Designing a minibinder against a Spiroplasma Impact domain protein

The target is an Impact N-terminal domain-containing protein from Spiroplasma, and the sequence used here may be just one domain of it.

Target sequence: MYIIKKNKILTKELIIQNVKFLCFASYVQTETDVINFLKKYKNKKANHNAYAYVIGSRRENIYKTDNGEVRHIAGKTILENIIDKNLTNIIVLVHRYYNPIYNLPEDWIKNGYATITRIILTSAQLEKINEQIKIGILLRPLNEVFVRELLDKYEINIVSRLIYRGDLIFTIIIDRNNSVLIELDNLIIKGIIYSYKILKN

Starting binder, 76 residues: MEEDIILTPEQEKLLEKLQKLLKNPNITDVSDLTPEQREILEEAKENYDKFWIILGFNEELADKFVKLLKEFDEEQ

The predicted pose of the binder on its target:
Amino acid sequence: MYIIKKNKILTKELIIQNVKFLCFASYVQTETDVINFLKKYKNKKANHNAYAYVIGSRRENIYKTDNGEVRHIAGKTILENIIDKNLTNIIVLVHRYYNPIYNLPEDWIKNGYATITRIILTSAQLEKINEQIKIGILLRPLNEVFVRELLDKYEINIVSRLIYRGDLIFTIIIDRNNSVLIELDNLIIKGIIYSYKILKN
Amino acid sequence: MEEDIILTPEQEKLLEKLQKLLKNPNITDVSDLTPEQREILEEAKENYDKFWIILGFNEELADKFVKLLKEFDEEQ
Repeated sequence: MYIIKKNKILTKELIIQNVKFLCFASYVQTETDVINFLKKYKNKKANHNAYAYVIGSRRENIYKTDNGEVRHIAGKTILENIIDKNLTNIIVLVHRYYNPIYNLPEDWIKNGYATITRIILTSAQLEKINEQIKIGILLRPLNEVFVRELLDKYEINIVSRLIYRGDLIFTIIIDRNNSVLIELDNLIIKGIIYSYKILKN
Repeated sequence: MEEDIILTPEQEKLLEKLQKLLKNPNITDVSDLTPEQREILEEAKENYDKFWIILGFNEELADKFVKLLKEFDEEQ
């Protein structure tokens, strides 16, 4: 399973007989990242803003849309190319611009989406990852230091610290097979944490 | 980089309303929502990052929240 380089937006362009496909791709970790990406890179002036994304180390969150393009072509084609490249945690958005006089036949539209998506994904610097899961850890504040010491021992960074009704929730991202899960089970038995849960997106 | 998250009193009230909505067995899809409940869902969407962490400790509520949000967006 692979991800693209974080903190970098990819942009590629393809022109077929005066029809322009402008493609943007980015690393995304959450639905919020998707929302923020779309706010910035969707363009109302484009005739179509089709996109697809895959999130999660098991691809548990998948979405595609034609967003006004010819039905069942744009979103599906983008998604298939993401999956074929064994990628996750990625969004690909394609603008299509055309003059009504110079629009393409349907087969050429499909090929345009496939080609621009392959171009942008092939240009991406890839990092190999293991299957990862997101964990929420529920604890009392007085036990924070014990949990931080455990996570530091495993070199696990806390993504967020949420305070809710006098308790803490730590969010972490780990490999599915990380042995820290055994230690978290032990902390439940000792009463140092209340529980932990695998968080779906 | 660790992010500290604290809910405002307004966000806590909204989360309580959302949890009641999600626990209601008579609500199975967005067509079951009243206009008031639709407003709750829309406001909760703006707080998605914070609320899904809390709801994640109840998988049934978390799944229903995501399901309703996707259906709501498809109506727009």

The site is mostly strand surface. The target's Val159 to Tyr164 offer backbone hydrogen bonds, Leu138, Leu162 and Ile169 provide nonpolar surface, and Arg148, Arg161, Arg165 and Lys200 supply positive charge. The starting binder meets this site with a short N-terminal strand and its helices. All structures and binding outcomes here are computed predictions, not experimental measurements. Each trial modifies the best design so far, called the incumbent.

The first trial, L61M, is predicted to bind more tightly than the starting design. Neither leucine nor methionine at this position in the binder's third helix makes steady contact with the target, so the interface contacts do not explain the gain. The variant becomes the incumbent.

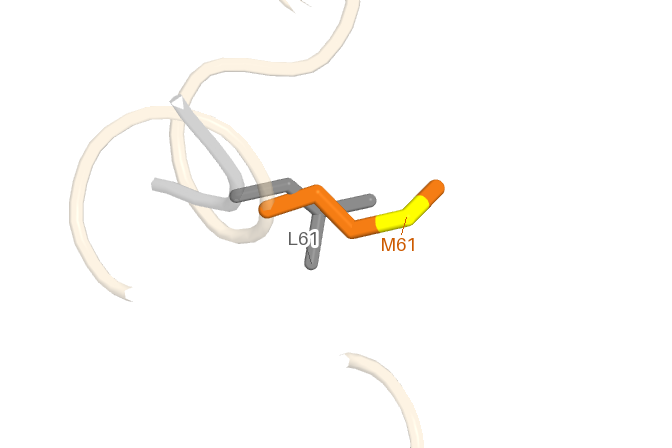
L61M with no target residue near enough to draw; in the close-ups, old side chains are gray, new ones orange and target residues blue. Throughout, dashed lines are the polar contacts of just the one model drawn; some don't hold up in repeat predictions, and the text doesn't count them.

I54V, in the second helix, leaves predicted binding about where it was. Valine is one carbon smaller than isoleucine but still rests against the target's Leu162 and Tyr164. Elsewhere, the binder's Gln19 gains a hydrogen bond to Tyr164, while its Ile5 loses backbone bonding to the target's Ile163. Ile54 stays.

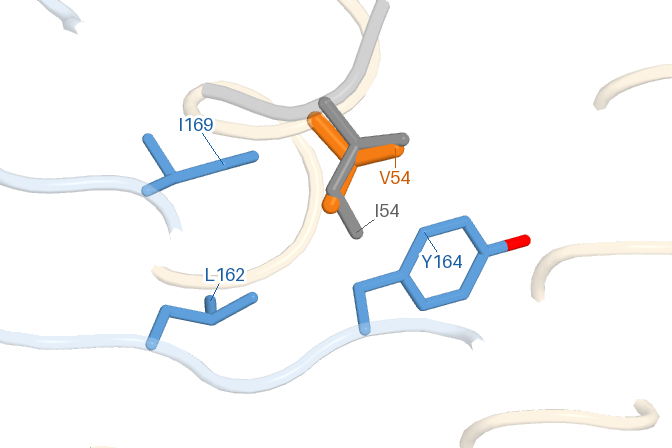
I54V beside the target's Leu162, Tyr164 and Ile169.

The W52M variant is predicted to be a stronger binder than the incumbent. Tryptophan in the second helix lies against the target's Lys200 and Asn201, whereas methionine touches only Lys200. The binder's Tyr48 now hydrogen-bonds to the backbone of Asn201, and its Ala62 reaches Lys200. Replacing a bulky ring with a flexible chain may let these neighbors settle against the target. Met52 is carried forward.

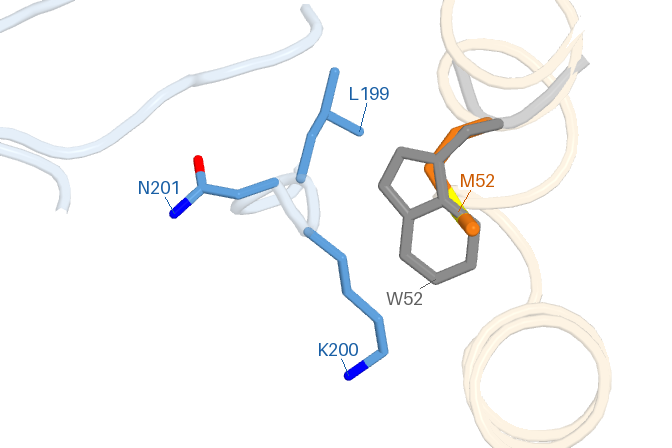
W52M with the target's Leu199, Lys200 and Asn201.

For M1S, the model expects binding to hold. The binder's first residue only grazes the target, at Val159 before and at Ile158 and Val159 afterward, which suggests that its side chain matters little. The salt bridge from the binder's Asp4 to the target's Arg161 disappears without an evident net cost. The incumbent is unchanged.

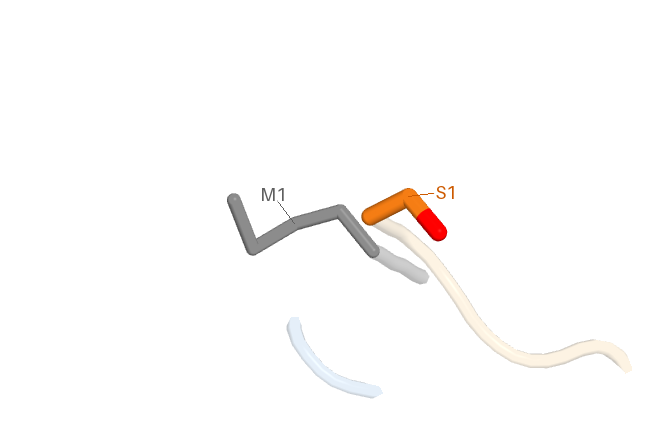
M1S, with no target residue close enough to be drawn.

The next trial combines D4E, E42R and V66I, and is expected to bind more tightly than the incumbent. In the binder's strand, Glu4 keeps the salt bridge to the target's Arg161 using a longer side chain. Position 42, in the second helix, has no steady contact in either form. In the third helix, Ile66 packs against the target's Lys200, which valine only brushed, while the binder's Met52 and Ala62 lose their packing there. The larger side chain may better cover the hydrocarbon part of that lysine, but no substitution can be credited individually. All three are kept.

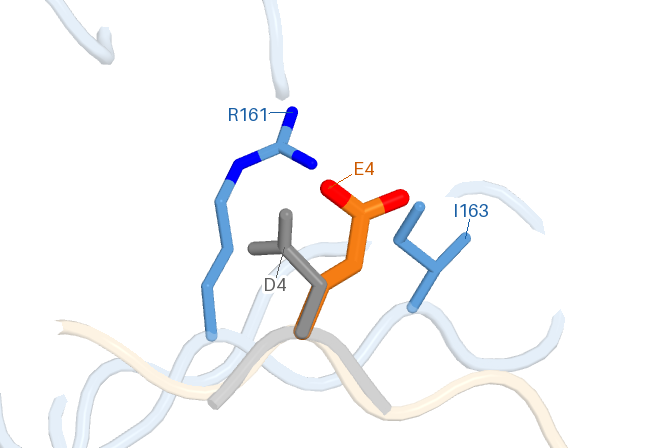
D4E near the target's Arg161 and Ile163, with the old binder laid onto the new pose.

I5Q pushes predicted binding downward. Glutamine preserves the strand's backbone hydrogen bonds to the target's Arg161 and Ile163 and still touches Leu162, but loses isoleucine's packing against Ser160. New packing between the binder's Asp63 and the target's Lys200 does not compensate. Isoleucine, nonpolar and branched close to the backbone, probably suits both the strand shape and this surface better. Ile5 remains.

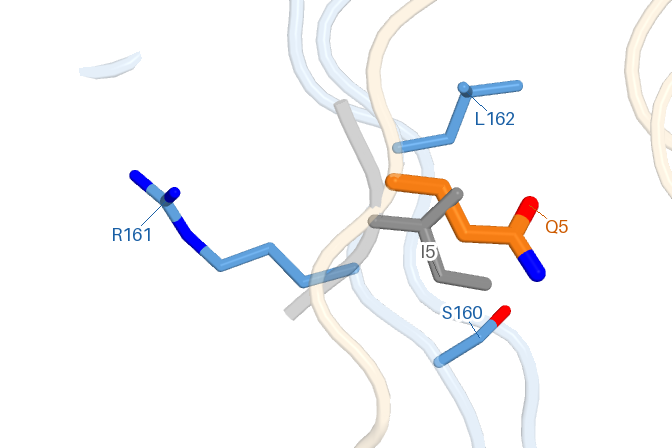
I5Q against the target's Ser160, Arg161 and Leu162.

The variant with I54L, F57Y and E59Q is predicted to be a much weaker binder than the incumbent. Leu54 retains contact with the target's Leu162 and Tyr164, and position 59 only skims the area around Lys200 in either form. The conspicuous change is at position 57, in the second helix. Phenylalanine nestles among the target's Gly136, Ile137, Leu138, Ile169, Tyr196 and Lys197, but tyrosine keeps only Leu138 and Ile169. Its added hydroxyl may not fit this pocket, although the trial does not isolate that effect. The variant is set aside.

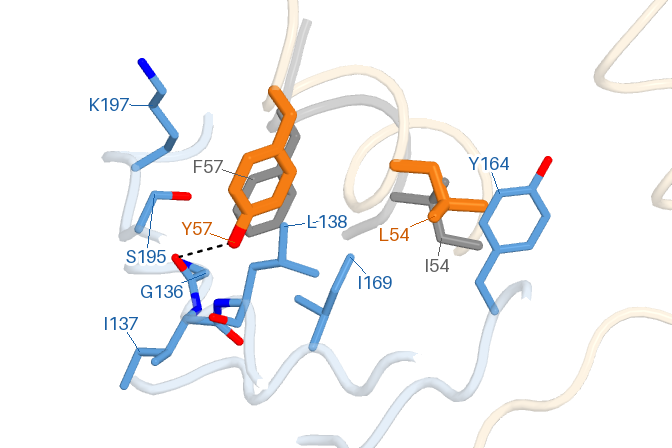
F57Y and I54L among target residues including Gly136, Leu138, Tyr164 and Ile169.

For E16S, G56F and F57L together, the model expects binding to fall sharply. Ser16, in the first helix, cannot preserve glutamate's salt bridge to the target's Arg165. Phe56 adds packing against the target's Leu199 and Lys200, but Leu57 reaches only Leu138 and Ile169, perhaps because it cannot fill the pocket as a flat ring does. The binder also loses Leu7's contact with the target's Tyr164, and both Asp63's salt bridge and Ile66's packing with Lys200. The blame cannot be apportioned, and none of these substitutions is kept.

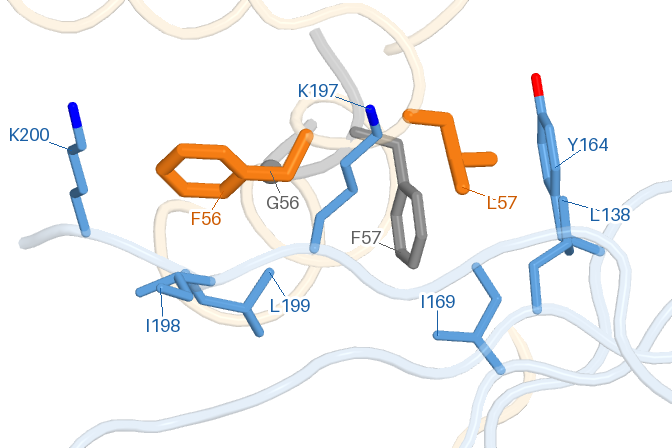
F57L and G56F with target residues including Leu138, Ile169, Leu199 and Lys200.

A variant with E2W, E3H and Y48Q is predicted to bind more loosely than the incumbent. Trp2 spreads over the target's Arg148, Ile158, Ser160 and Arg161, but gives up the salt bridge to Arg148. His3 retains backbone bonds to the target's Val159 and Arg161 while losing packing on Ser160. Gln48 has no steady contact, where tyrosine engaged the target's Asn201. Removing acids beside arginines and losing the tyrosine could both contribute, despite added packing between the binder's Glu4 and Arg161. The incumbent stands.

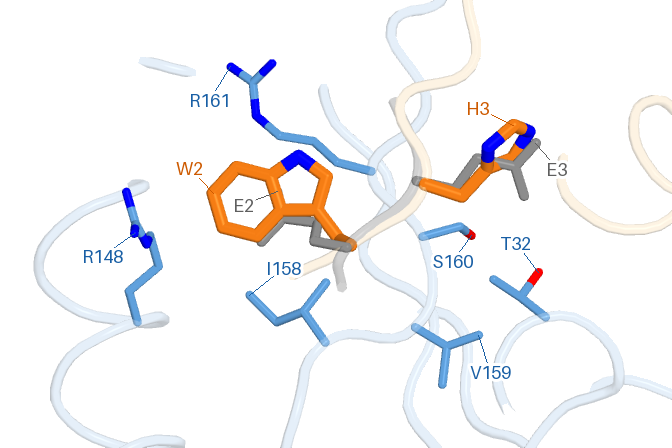
E2W and E3H near target residues including Arg148, Val159, Ser160 and Arg161.

Together, E4D, I5F and I53K push predicted binding far downward. Asp4 touches the target's Arg161 without a salt bridge. Phe5 keeps the backbone pairing and its contact with the target's Leu162 but, like glutamine earlier, loses Ser160. In the second helix, Ile53 packs against the target's Leu162 and Ile169, whereas lysine touches Thr171 instead. A charged side chain is plausibly a poor match for that nonpolar patch, though its share of the loss is unknown. The variant is dropped.

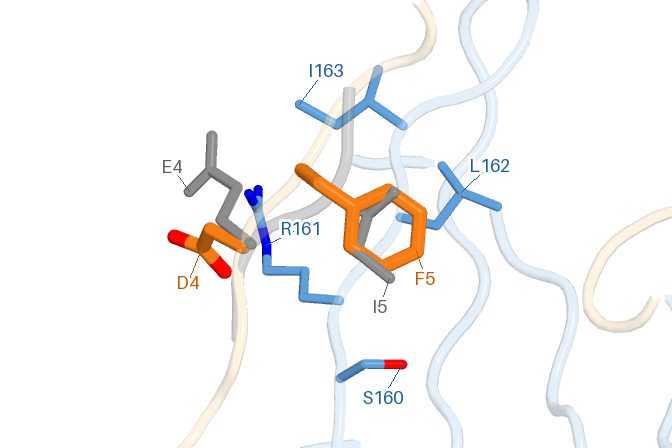
I5F and E4D along the target's Ser160, Arg161, Leu162 and Ile163.

The E16D variant is predicted to bind about as well as the incumbent. Aspartate is shorter than glutamate but still forms the salt bridge to the target's Arg165, suggesting that either acid can serve here. Glu16 is retained.

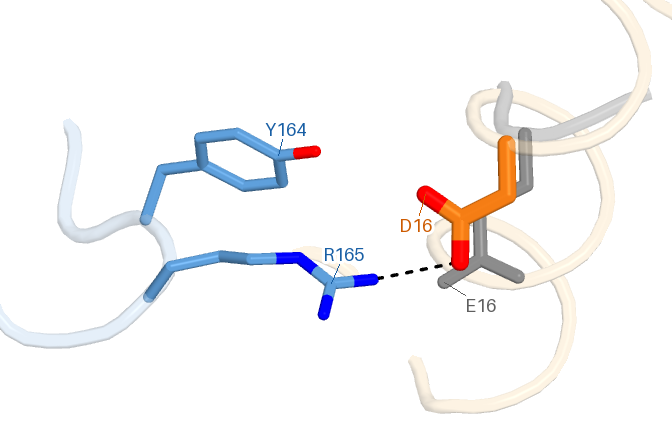
E16D beside the target's Tyr164 and Arg165.

For L7V, in the loop after the binder's strand, the model expects binding to hold. Leucine lies against the target's Tyr164, while valine meets Leu162 instead. The binder's Glu12 picks up contact with Tyr164, and its Ile5 and Ile6 lose their respective backbone bonding and packing with the target's Ile163. These shifts appear to balance, and Leu7 stays.

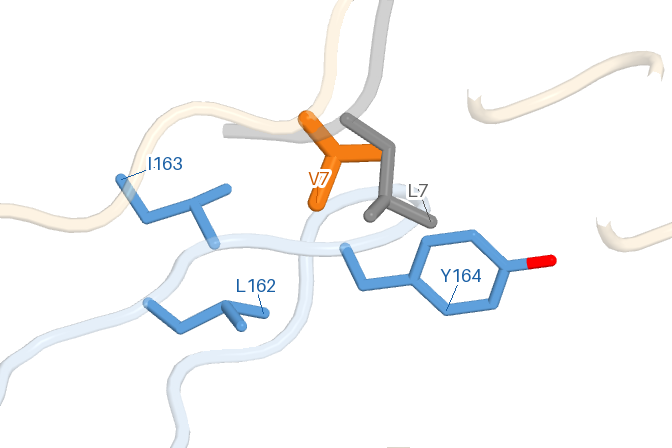
L7V near the target's Leu162, Ile163 and Tyr164.

The combination E3H, K50W and F57Y is expected to bind far more loosely than the incumbent. The model cannot place this variant with confidence, so its contacts are unknown. In the incumbent, Glu3 pairs with the target's strand, Lys50 in the second helix only grazes the target's Leu162, and Phe57 fills the pocket. Tyrosine at 57 is again a suspect, though not the only one. Nothing is carried forward.

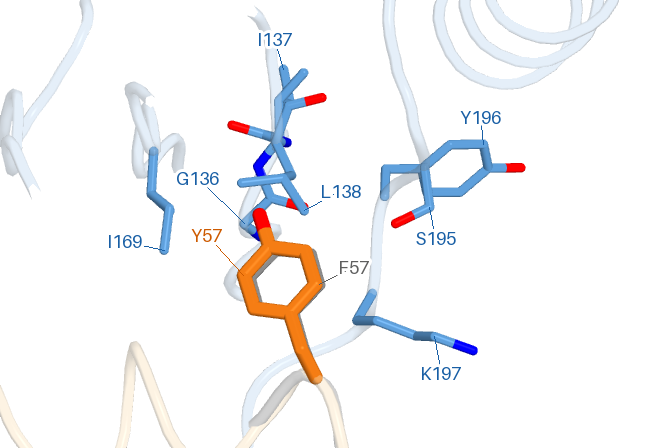
F57Y by the target's Gly136, Leu138, Ile169 and Tyr196, with the variant laid onto the earlier design's pose.

I5M, M52I and F57P together push predicted binding steeply downward. Again there is no reliable pose. The substitutions replace the strand's Ile5, the pocket's occupant Phe57, and Met52, which by now only brushes the target's Leu199 and Lys200. Proline lacks an aromatic ring and can disrupt a helix, making it a plausible but unproven cause. The incumbent remains.

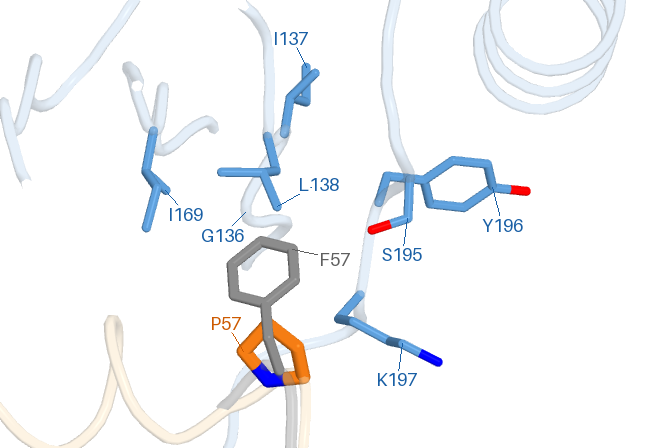
F57P by the target's Gly136, Leu138, Ile169 and Tyr196, with the variant laid onto the earlier design's pose.

The Y48L variant is predicted to be a weaker binder than the incumbent. Tyr48, in the second helix, packs against the target's Asn201 and hydrogen-bonds to its backbone, while leucine makes no steady contact. Glutamine lost the same interactions, suggesting that this position benefits from tyrosine's reach, ring and hydroxyl. Tyr48 is kept.

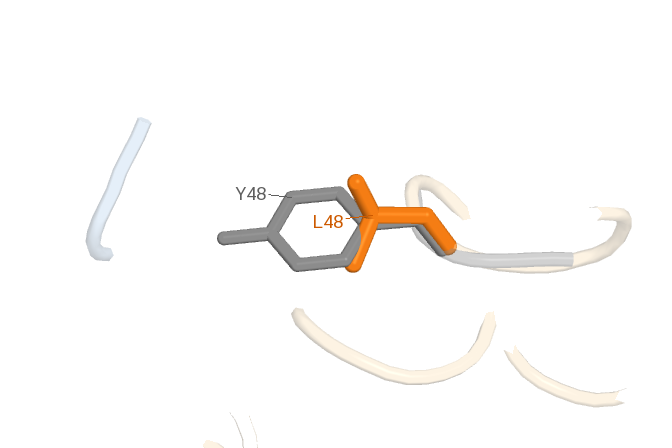
Y48L, with the old binder laid onto the new pose and no target residue near enough to draw.

The best design overall thus carries D4E, E42R, W52M, L61M and V66I. It is predicted to bind far better than the starting design, and its interface is modelled with confidence.

Final binder: MEEEIILTPEQEKLLEKLQKLLKNPNITDVSDLTPEQREILREAKENYDKFMIILGFNEEMADKFIKLLKEFDEEQ

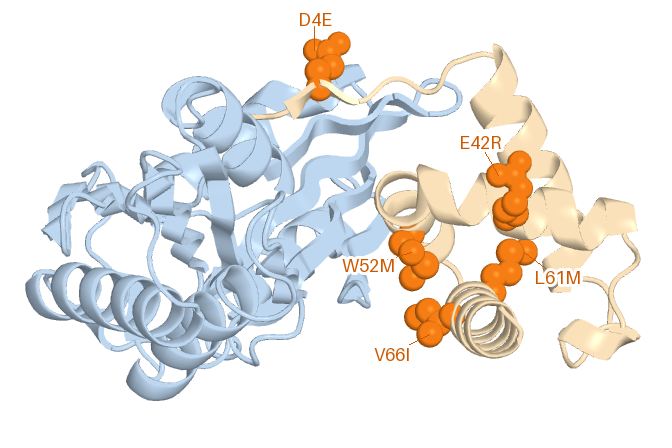
The final complex, with the target pale blue, the binder pale orange and side chains that differ from the start as orange spheres.

For this target, the predictions favor a binder strand that pairs with the backbone of Val159, Arg161 and Ile163, with isoleucine at binder position 5. Beside it, they favor nonpolar side chains at 53 and 54 over the target's Leu162, with valine tolerated at 54, and phenylalanine at 57 in the pocket by Leu138 and Ile169. Every variant replacing Phe57 is predicted to bind far worse, although each also carries other substitutions.

Around this core, the favored design sets acids at binder positions 2, 4, 16 and 63 against the target's Arg148, Arg161, Arg165 and Lys200, respectively. At the target's C-terminal end, the predictions favor the binder's Tyr48 against Asn201, methionine over tryptophan at 52 and, less certainly, Ile66 against Lys200. They argue against glutamine at 5 and leucine at 48 and, on the evidence of combined substitutions, against lysine at 53 or tyrosine, leucine or proline at 57.